User: The target is an HNH domain-containing protein from Mycobacteriaceae: MCEQLGCGATTDLTVDHIIPLTESPELAHEPLNCRVLCRRHNAMRQDHCTDEEREAVLAAIAARKARRARMA

The starting antibody Fv is: VH: QVQLQQSGAELARPGASVKLSCKASGYTFTNYIIQWLKQRPGQGLEWIGAINPNDGMTKFTQKFKDKATLTADKSSTTAYMQLSSLASEDSAVYYCARELLFRYSTGYWGQGTTLTVSS VL: QAVVTQESALTTSPGETVTLTCRSSTGAITEDDIVNWVQEKPDHLFTGLIGGPGYRIPGVPARFSGSLIGDKAALIITGAQTEDEAIYFCALYVNVIFVFGGGTKLTVL

This is the structural model for those sequences.
């Protein structure tokens, strides 16, 4: 369902990329860079990512990569 | 320098209502969710609810759905929580905290507002 | 419905590495889960430490790190200092809400 606060829609769902594809197309299928939004809320987002949001997503990806490397 | 400045201590009678404020500064107010928490001794922290200041959408824990009302004023960059039908169990310290839009941070907290409900 | 459980108290010494844990009643905490860690110091001073997997909040000392140990989330303090004496809460993000643990009182002697 739509992950926008208070929405919860179950139809007309899209994938929102926290770091936009125009900035980082290599993250298109990265689950830590993806969330589910309904089409309306995705349109309201307007392809914008703050520096803080970008840092958080990249840190999460790096932490997962480091954990997986230790387990290999 | 993200800052959340909460209103001062409140003293209220049972059955009354109170409106607590949380003034945000140092960032774009409409870009981040404001969440509210309750702390009583021995109960730890309870998550009350959150508001998206951009569109006014809210979500509450079921316990607080009929107790709390959340609003936000874009022009003053201030979030508000109104607590209604006050009872002794509503005596607590209440916090506002900023969340990243996508759940990755609860790093910035207000200083808390103490509410005392006494007969 | 999720219940988040933490140690009620832990004691350590300056320079020691200490690990605080956070367990969910609904199952294992995995790398797909979002866990935040928050420090409470005297006079209700709350400071966020870890805001998601691997995200240390700006200004938080590098000795604080978030990890997974078995089926639990962990906050690791590598080289504890006397000013780290505080209560530490974990919060699990579930269905657009945070569920907080009861907090761990860390004593540094």
């Amino acid at each position: 369902m739509c992950e926008q606060l208070g929405c919860g829609a179950t139809t007309d769902l899209t994938v929102d990329h926290i770091i936009p594809l125009t900035e980082s197309p290599e993250l298109a299928h990265e689950p830590l860079n993806c969330r589910v939004l309904c089409r309306r809320h995705n349109a309201m987002r307007q392809d914008h990512c703050t520096d803080e949001e970008r840092e958080a997503v990249l840190a999460a990806i790096a932490a997962r990569k480091a954990r997986r490397a230790r387990m290999a | 320098q993200v800052q959340l400045q909460q209103s001062g201590a409140e003293l209220a009678r049972p059955g009354a209502s109170v409106k607590l404020s949380c003034k945000a500064s140092g960032y774009t107010f409409t870009n981040y969710i404001i969440q509210w928490l309750k702390q009583r001794p021995g109960q730890g922290l309870e998550w009350i609810g959150a508001i998206n200041p951009n569109d006014g959408m809210t979500k509450f824990t079921q316990k607080f759905k009929d107790k709390a009302t959340l609003t936000a004023d874009k022009s003053s960059t201030t979030a508000y929580m109104q607590l209604s039908s006050l009872a002794s169990e509503d005596s607590a310290v209440y916090y506002c905290a900023r969340e990243l839009l996508f759940r990755y941070s609860t790093g910035y907290w207000g200083q808390g507002t103490t509410l005392t409900v006494s007969s | 419905q999720a219940v988040v459980t933490q140690e009620s108290a832990l004691t350590t010494s300056p320079g020691e590495t200490v690990t605080l844990t956070c367990r969910s009643s609904t199952g294992a905490i995995t790398e797909d889960d979002i866990v935040n860690w928050v420090q409470e110091k005297p006079d209700h001073l709350f400071t966020g430490l870890i805001g998601g997997p691997g995200y240390r909040i700006p200004g938080v000392p590098a000795r604080f790190s978030g990890s997974l140990i078995g089926d639990k989330a962990a906050l690791i303090i590598t080289g504890a200092q006397t000013e780290d004496e505080a209560i530490y809460f974990c919060a699990l993000y579930v269905n657009v809400i945070f569920v907080f643990g009861g907090g761990t009182k860390l004593t540094v002697l």

Where does it sit?

Reply: The heavy chain (HC) covers the target's Leu5 loop, strand residue Arg35 and helical Glu52. The light chain (LC) follows the helical stretch from Glu55 to Arg68. All structures here are modeled, so every binding effect is a prediction, not a measurement. Numbering is sequential along each chain, and residues without an HC or LC label are the target's.

User: What does HC N52D do in the first trial?

Reply: HC Asn52, in CDR-H2, only grazes Gln4 and Leu5. Computed binding goes down. No reliable pose emerges, so the cost of a negative charge in this setting is unexplained.

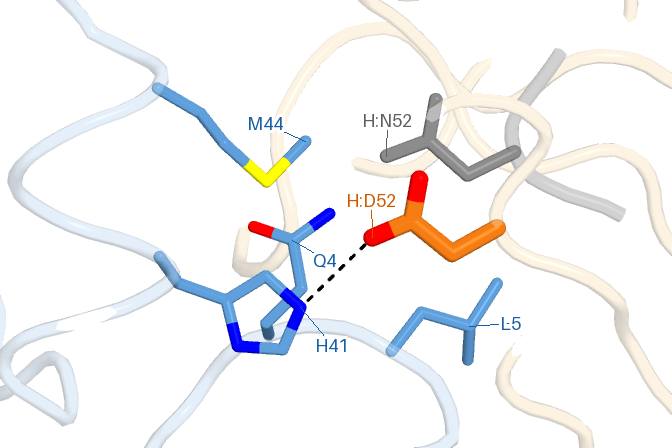
HC N52D near Gln4 and Leu5, with the old side chain gray, the new one orange and target residues blue. In every panel, a dashed line is a polar contact in that particular model; some don't hold up in repeat predictions, and the text doesn't count them.

User: What about HC F102H with LC P53T?

Reply: HC Phe102, in CDR-H3, rests on Arg35, and LC Pro53, in CDR-L2, on Ala60. The pair is predicted to be harmless but no gain, so the start remains the current lead. HC His102 packs against Arg35 and Glu3 and hydrogen-bonds to Glu3, while LC Thr53 has no lasting contact. Gain and loss may cancel.

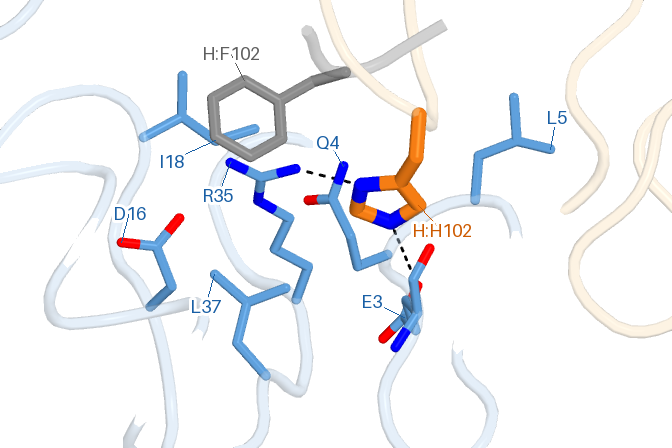
HC F102H near Glu3, Arg35 and Leu37.

User: And HC F102R/Y104E with LC Y55R?

Reply: HC Phe102 meets Arg35, HC Tyr104 touches Ala56 and hydrogen-bonds to the Leu32 backbone, and LC Tyr55 covers Glu55, Ala56 and Ala59. The set is computed to be unfavorable. Its placement is uncertain, but trading three rings for charges probably sacrifices packing.

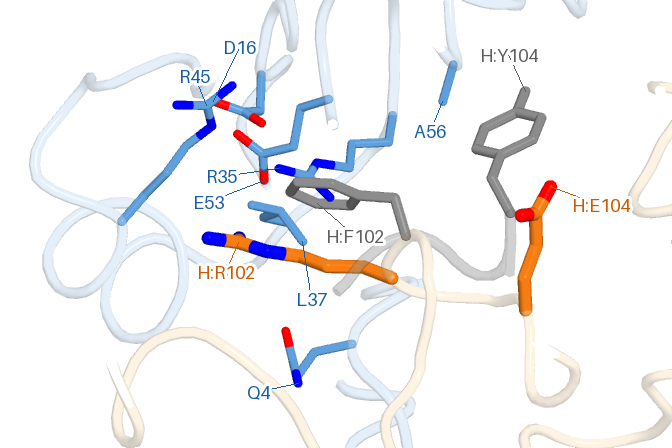
HC F102R/Y104E near Arg35, Leu37 and Ala56.

User: How does HC Y32E/T58E/R103L fare?

Reply: The old contacts are all faint: HC Tyr32 with Thr50 and Glu52, HC Thr58 with Leu5 and Gly6, and HC Arg103 with Glu3, Ile18, Cys34 and Arg35. Computed binding goes down, with no dependable pose. A glutamate near Glu52 may be repelled, though no mutation is isolated.

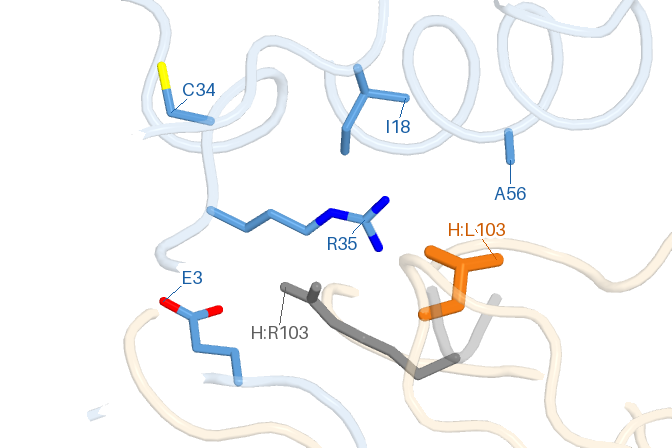
HC R103L near Glu3, Ile18 and Arg35.

User: What about HC R103I alone?

Reply: This replaces the same loosely engaged CDR-H3 arginine. It is predicted to be helpful and becomes the current lead. HC Ile103 packs against Ile18, Glu53 and Ala56, suggesting that a branched hydrophobic side chain fits this patch. The pose shifts: HC Phe102 reaches Leu37 and HC Tyr104 hydrogen-bonds to Glu3, while HC Ala50 leaves Leu5 and LC Tyr55 leaves Ala59.

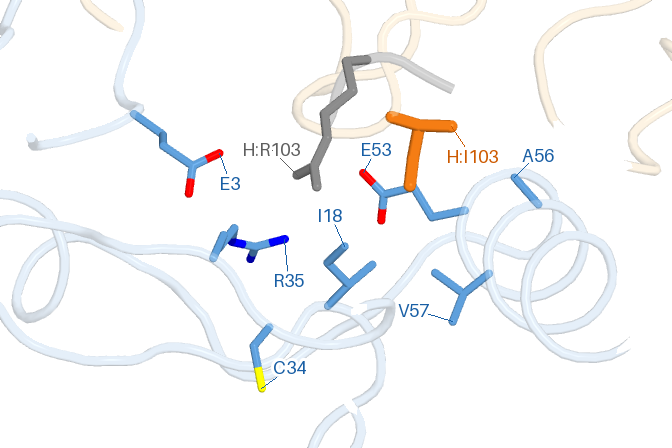
HC R103I near Ile18, Glu53 and Ala56.

User: What happens with HC N52D/P53I/M57L?

Reply: HC Asn52 skims Gln4 and Leu5, HC Pro53 has no stable contact, and HC Met57 lies on Leu5 and Gly6. Computed binding goes down sharply. No pose is trustworthy, but losing a rigid proline and a flexible methionine could spoil the fit of CDR-H2.

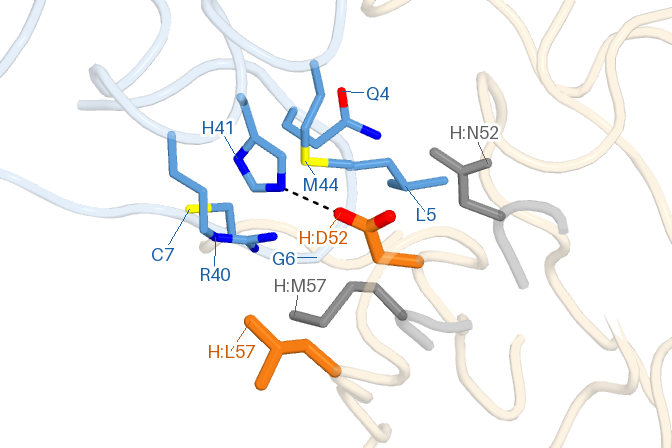
HC N52D/M57L near Gln4, Leu5 and Gly6.

User: And HC D55N/F102Y?

Reply: HC Asp55 hydrogen-bonds to Gln4, and HC Phe102 contacts Glu3, Gln4, Arg35 and Leu37. The pair is computed to be favorable and carries forward. HC Asn55 keeps the bond, and HC Tyr102 keeps all its partners but Gln4. HC Ala50 regains Leu5, and HC Met57 adds Gln4 and Cys7. Closer seating on that loop may explain the gain, though neither mutation can take sole credit.

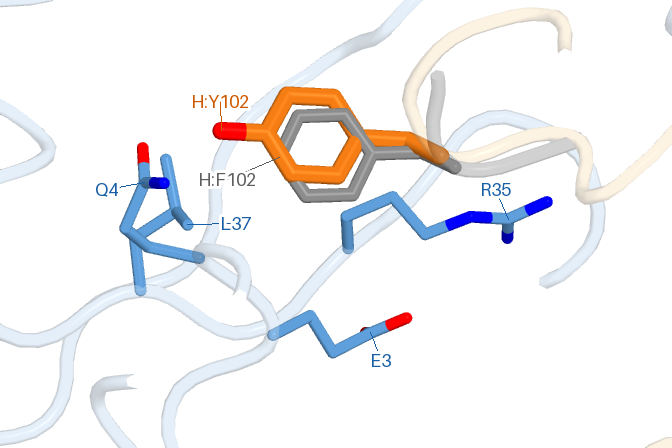
HC F102Y near Glu3, Arg35 and Leu37.

User: What does HC R98K/I103A/Y108P do?

Reply: In CDR-H3, HC Arg98 forms a salt bridge with Glu52, HC Ile103 sits on Ile18, Glu53 and Ala56, and HC Tyr108 brushes Glu52. The set is predicted to be very harmful, leaving no clear pose. Lysine may bridge less well, alanine may leave a gap, and proline may distort the loop.

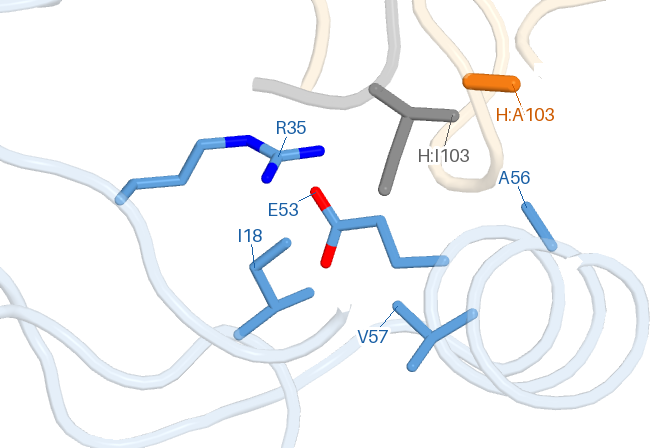
HC I103A laid onto the earlier design's pose, near Ile18, Glu53 and Ala56.

User: How about HC Y32F/L100F?

Reply: HC Tyr32, in CDR-H1, now lies against Thr50 and Glu52 and hydrogen-bonds to the latter, which HC Leu100 also touches. Computed binding goes down steeply. The new contacts are unresolved, but the missing hydroxyl or crowding by the added ring could be responsible.

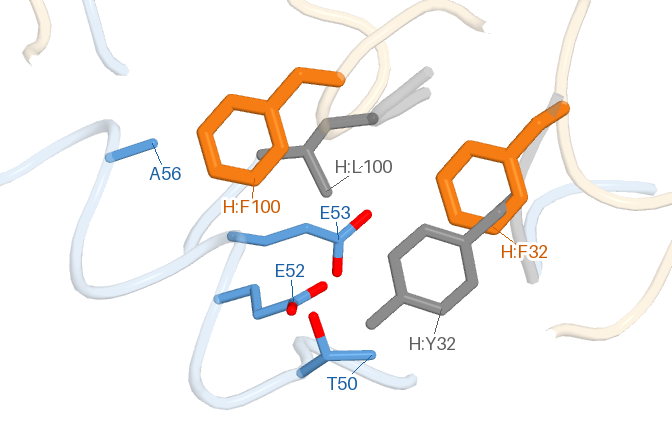
HC Y32F/L100F near Thr50, Glu52 and Glu53.

User: And HC T58Y/Y102F with LC P58K?

Reply: HC Thr58 grazes Leu5 and Gly6, HC Tyr102 contacts Glu3, Arg35 and Leu37, and LC Pro58 hardly reaches Glu55. Computed binding goes up, and all three join the current lead. The HC positions keep their contacts, while LC Lys58 forms a salt bridge with Glu55.

Elsewhere, LC Glu31 gains packing, a salt bridge and a backbone hydrogen bond with Arg64. HC Tyr32 loses Thr50, LC Tyr55 loses Glu55, and LC Pro53 loses a backbone bond to Ala60. The new charge pairs plausibly outweigh these losses, but the lysine is not tested alone.

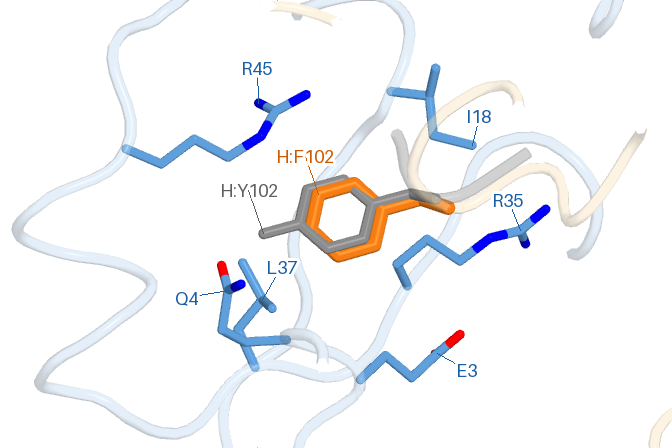
HC Y102F near Glu3, Arg35 and Leu37.

User: What comes of HC Y32L/M57L/I103F?

Reply: HC Tyr32 bonds to Glu52, HC Met57 spans Gln4, Gly6, Cys7 and His41, and HC Ile103 meets Ile18, Glu53 and Ala56. The combination is computed to be strongly unfavorable, with no convincing pose. Leucine cannot supply the hydrogen bond, and the other replacements may be poorly shaped for their sites.

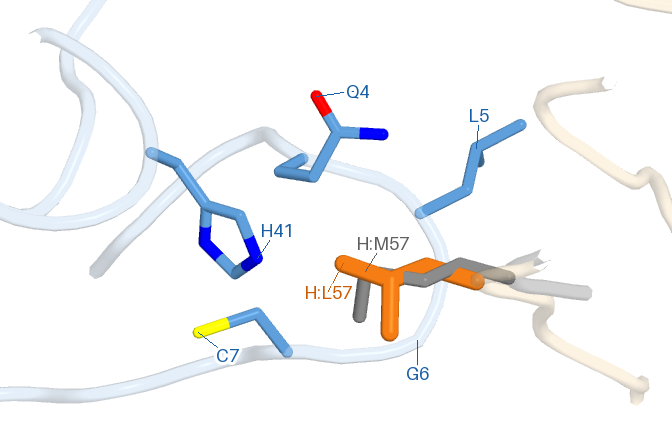
HC M57L near Gln4, Gly6, Cys7 and His41.

User: What about HC N55V/F102L?

Reply: HC Asn55 now only brushes Gln4, while HC Phe102 rests on Glu3, Arg35 and Leu37. This is predicted to be very harmful. The geometry is uncertain, but losing a flat ring against Arg35, or a polar group beside Gln4, may matter.

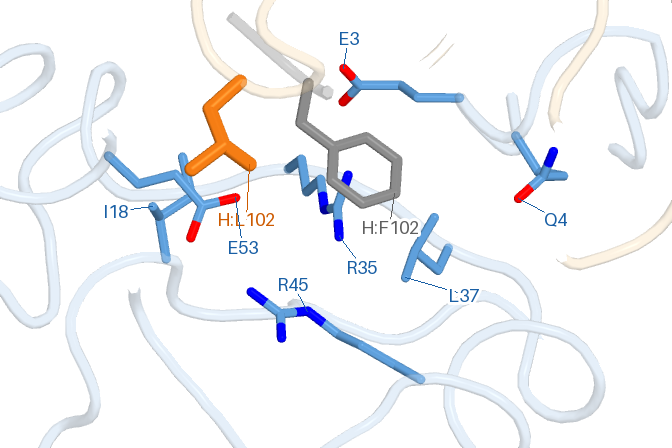
HC F102L near Glu3, Arg35 and Leu37.

User: And HC Y32L/Y104G/Y108L?

Reply: HC Tyr32 hydrogen-bonds to Glu52 and HC Tyr104 to Glu3, while HC Tyr108 skims Glu52. Computed binding goes down markedly, and no pose is reliable. Removing both bonding hydroxyls is a likely cause, and glycine may loosen CDR-H3.

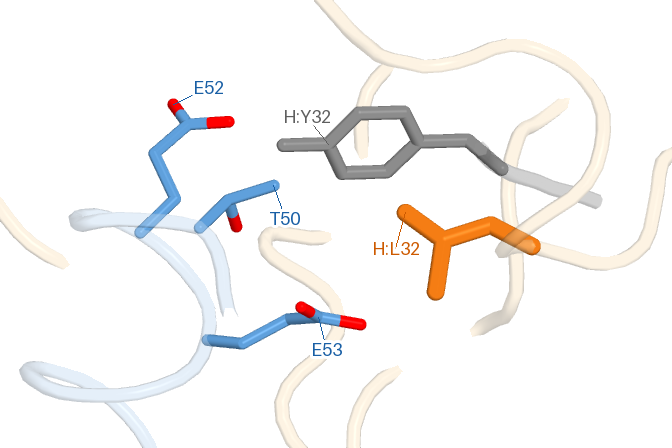
HC Y32L near Thr50, Glu52 and Glu53.

User: How does HC I51R/F102P/I103V fare?

Reply: HC Ile51 grazes Leu5, HC Phe102 covers Glu3, Arg35 and Leu37, and HC Ile103 covers Ile18, Glu53 and Ala56. The trial is computed to be strongly unfavorable. HC Pro102 scarcely reaches Arg35, HC Arg51 and HC Val103 hold no lasting contacts, and LC Gly54 loses its backbone hydrogen bond to Arg67. Lost CDR-H3 packing probably explains much of the drop.

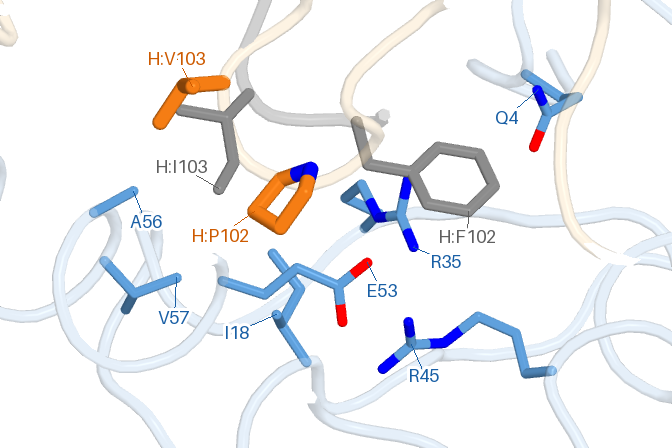
HC F102P/I103V near Ile18, Arg35 and Ala56.

User: What about HC N52D/E99Q with LC V96S?

Reply: HC Asn52 lightly touches Gln4 and Leu5, HC Glu99 has no stable contact, and LC Val96, in CDR-L3, brushes Met1. The set is predicted to be helpful and is kept. HC Asp52 hydrogen-bonds to Gln4 and HC Ile103 adds Val57, while HC Gln99 and LC Ser96 make no persistent contact.

HC N52D alone lowers computed binding in the starting design, so context appears to matter. Removing the negative charges at HC 55 and HC 99 may make a new one tolerable, but the contacts do not establish this.

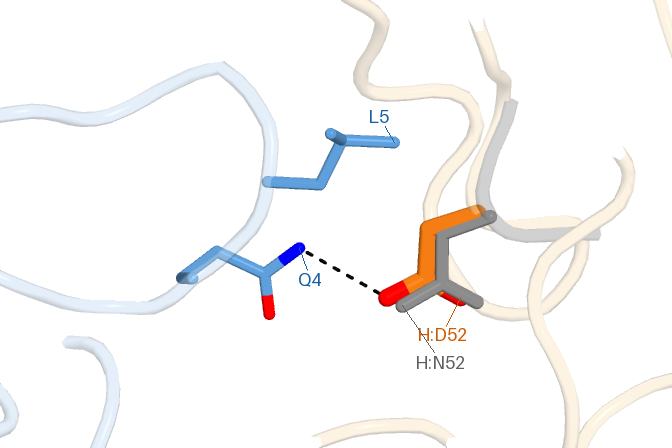
HC N52D near Gln4 and Leu5.

User: Which design is best overall?

Reply: It carries HC N52D/D55N/T58Y/E99Q/R103I and LC P58K/V96S, and is predicted to bind far better than the start, with a confidently modeled interface: VH: QVQLQQSGAELARPGASVKLSCKASGYTFTNYIIQWLKQRPGQGLEWIGAIDPNNGMYKFTQKFKDKATLTADKSSTTAYMQLSSLASEDSAVYYCARQLLFIYSTGYWGQGTTLTVSS VL: QAVVTQESALTTSPGETVTLTCRSSTGAITEDDIVNWVQEKPDHLFTGLIGGPGYRIKGVPARFSGSLIGDKAALIITGAQTEDEAIYFCALYVNSIFVFGGGTKLTVL

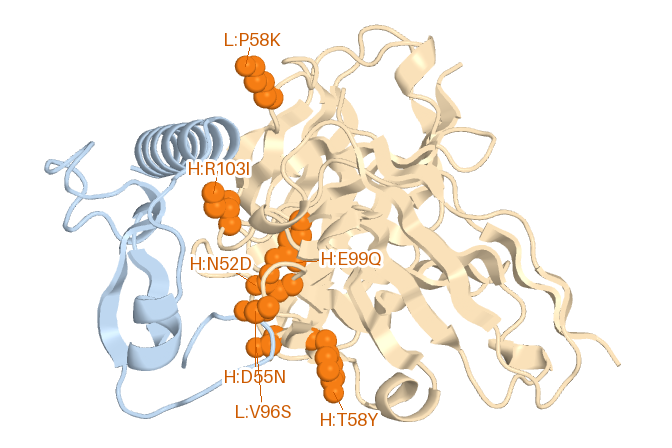
The final complex, with the target pale blue, the binder pale orange and side chains that differ from the start as orange spheres.

User: What does this target want from a binder?

Reply: The predictions favor an aromatic ring at HC 102 against Arg35 and Leu37, and isoleucine at HC 103 against the helix around Ala56, the only gain traced to a single mutation. Acidic target residues suit hydroxyl or basic partners: HC Tyr32 and HC Arg98 for Glu52, HC Tyr104 for Glu3, and LC Lys58 for Glu55.

The loop from Gln4 to Cys7 favors hydrogen-bonding side chains at HC 52 and HC 55, with flexible HC Met57 alongside. Along the helix, LC Tyr55 covers the alanines and LC Glu31 pairs with Arg68.

The predictions argue against stripping the CDR-H3 rings, resizing HC Ile103, or replacing HC Tyr32 or HC Met57, although each of these warnings rests on mutations made in combination.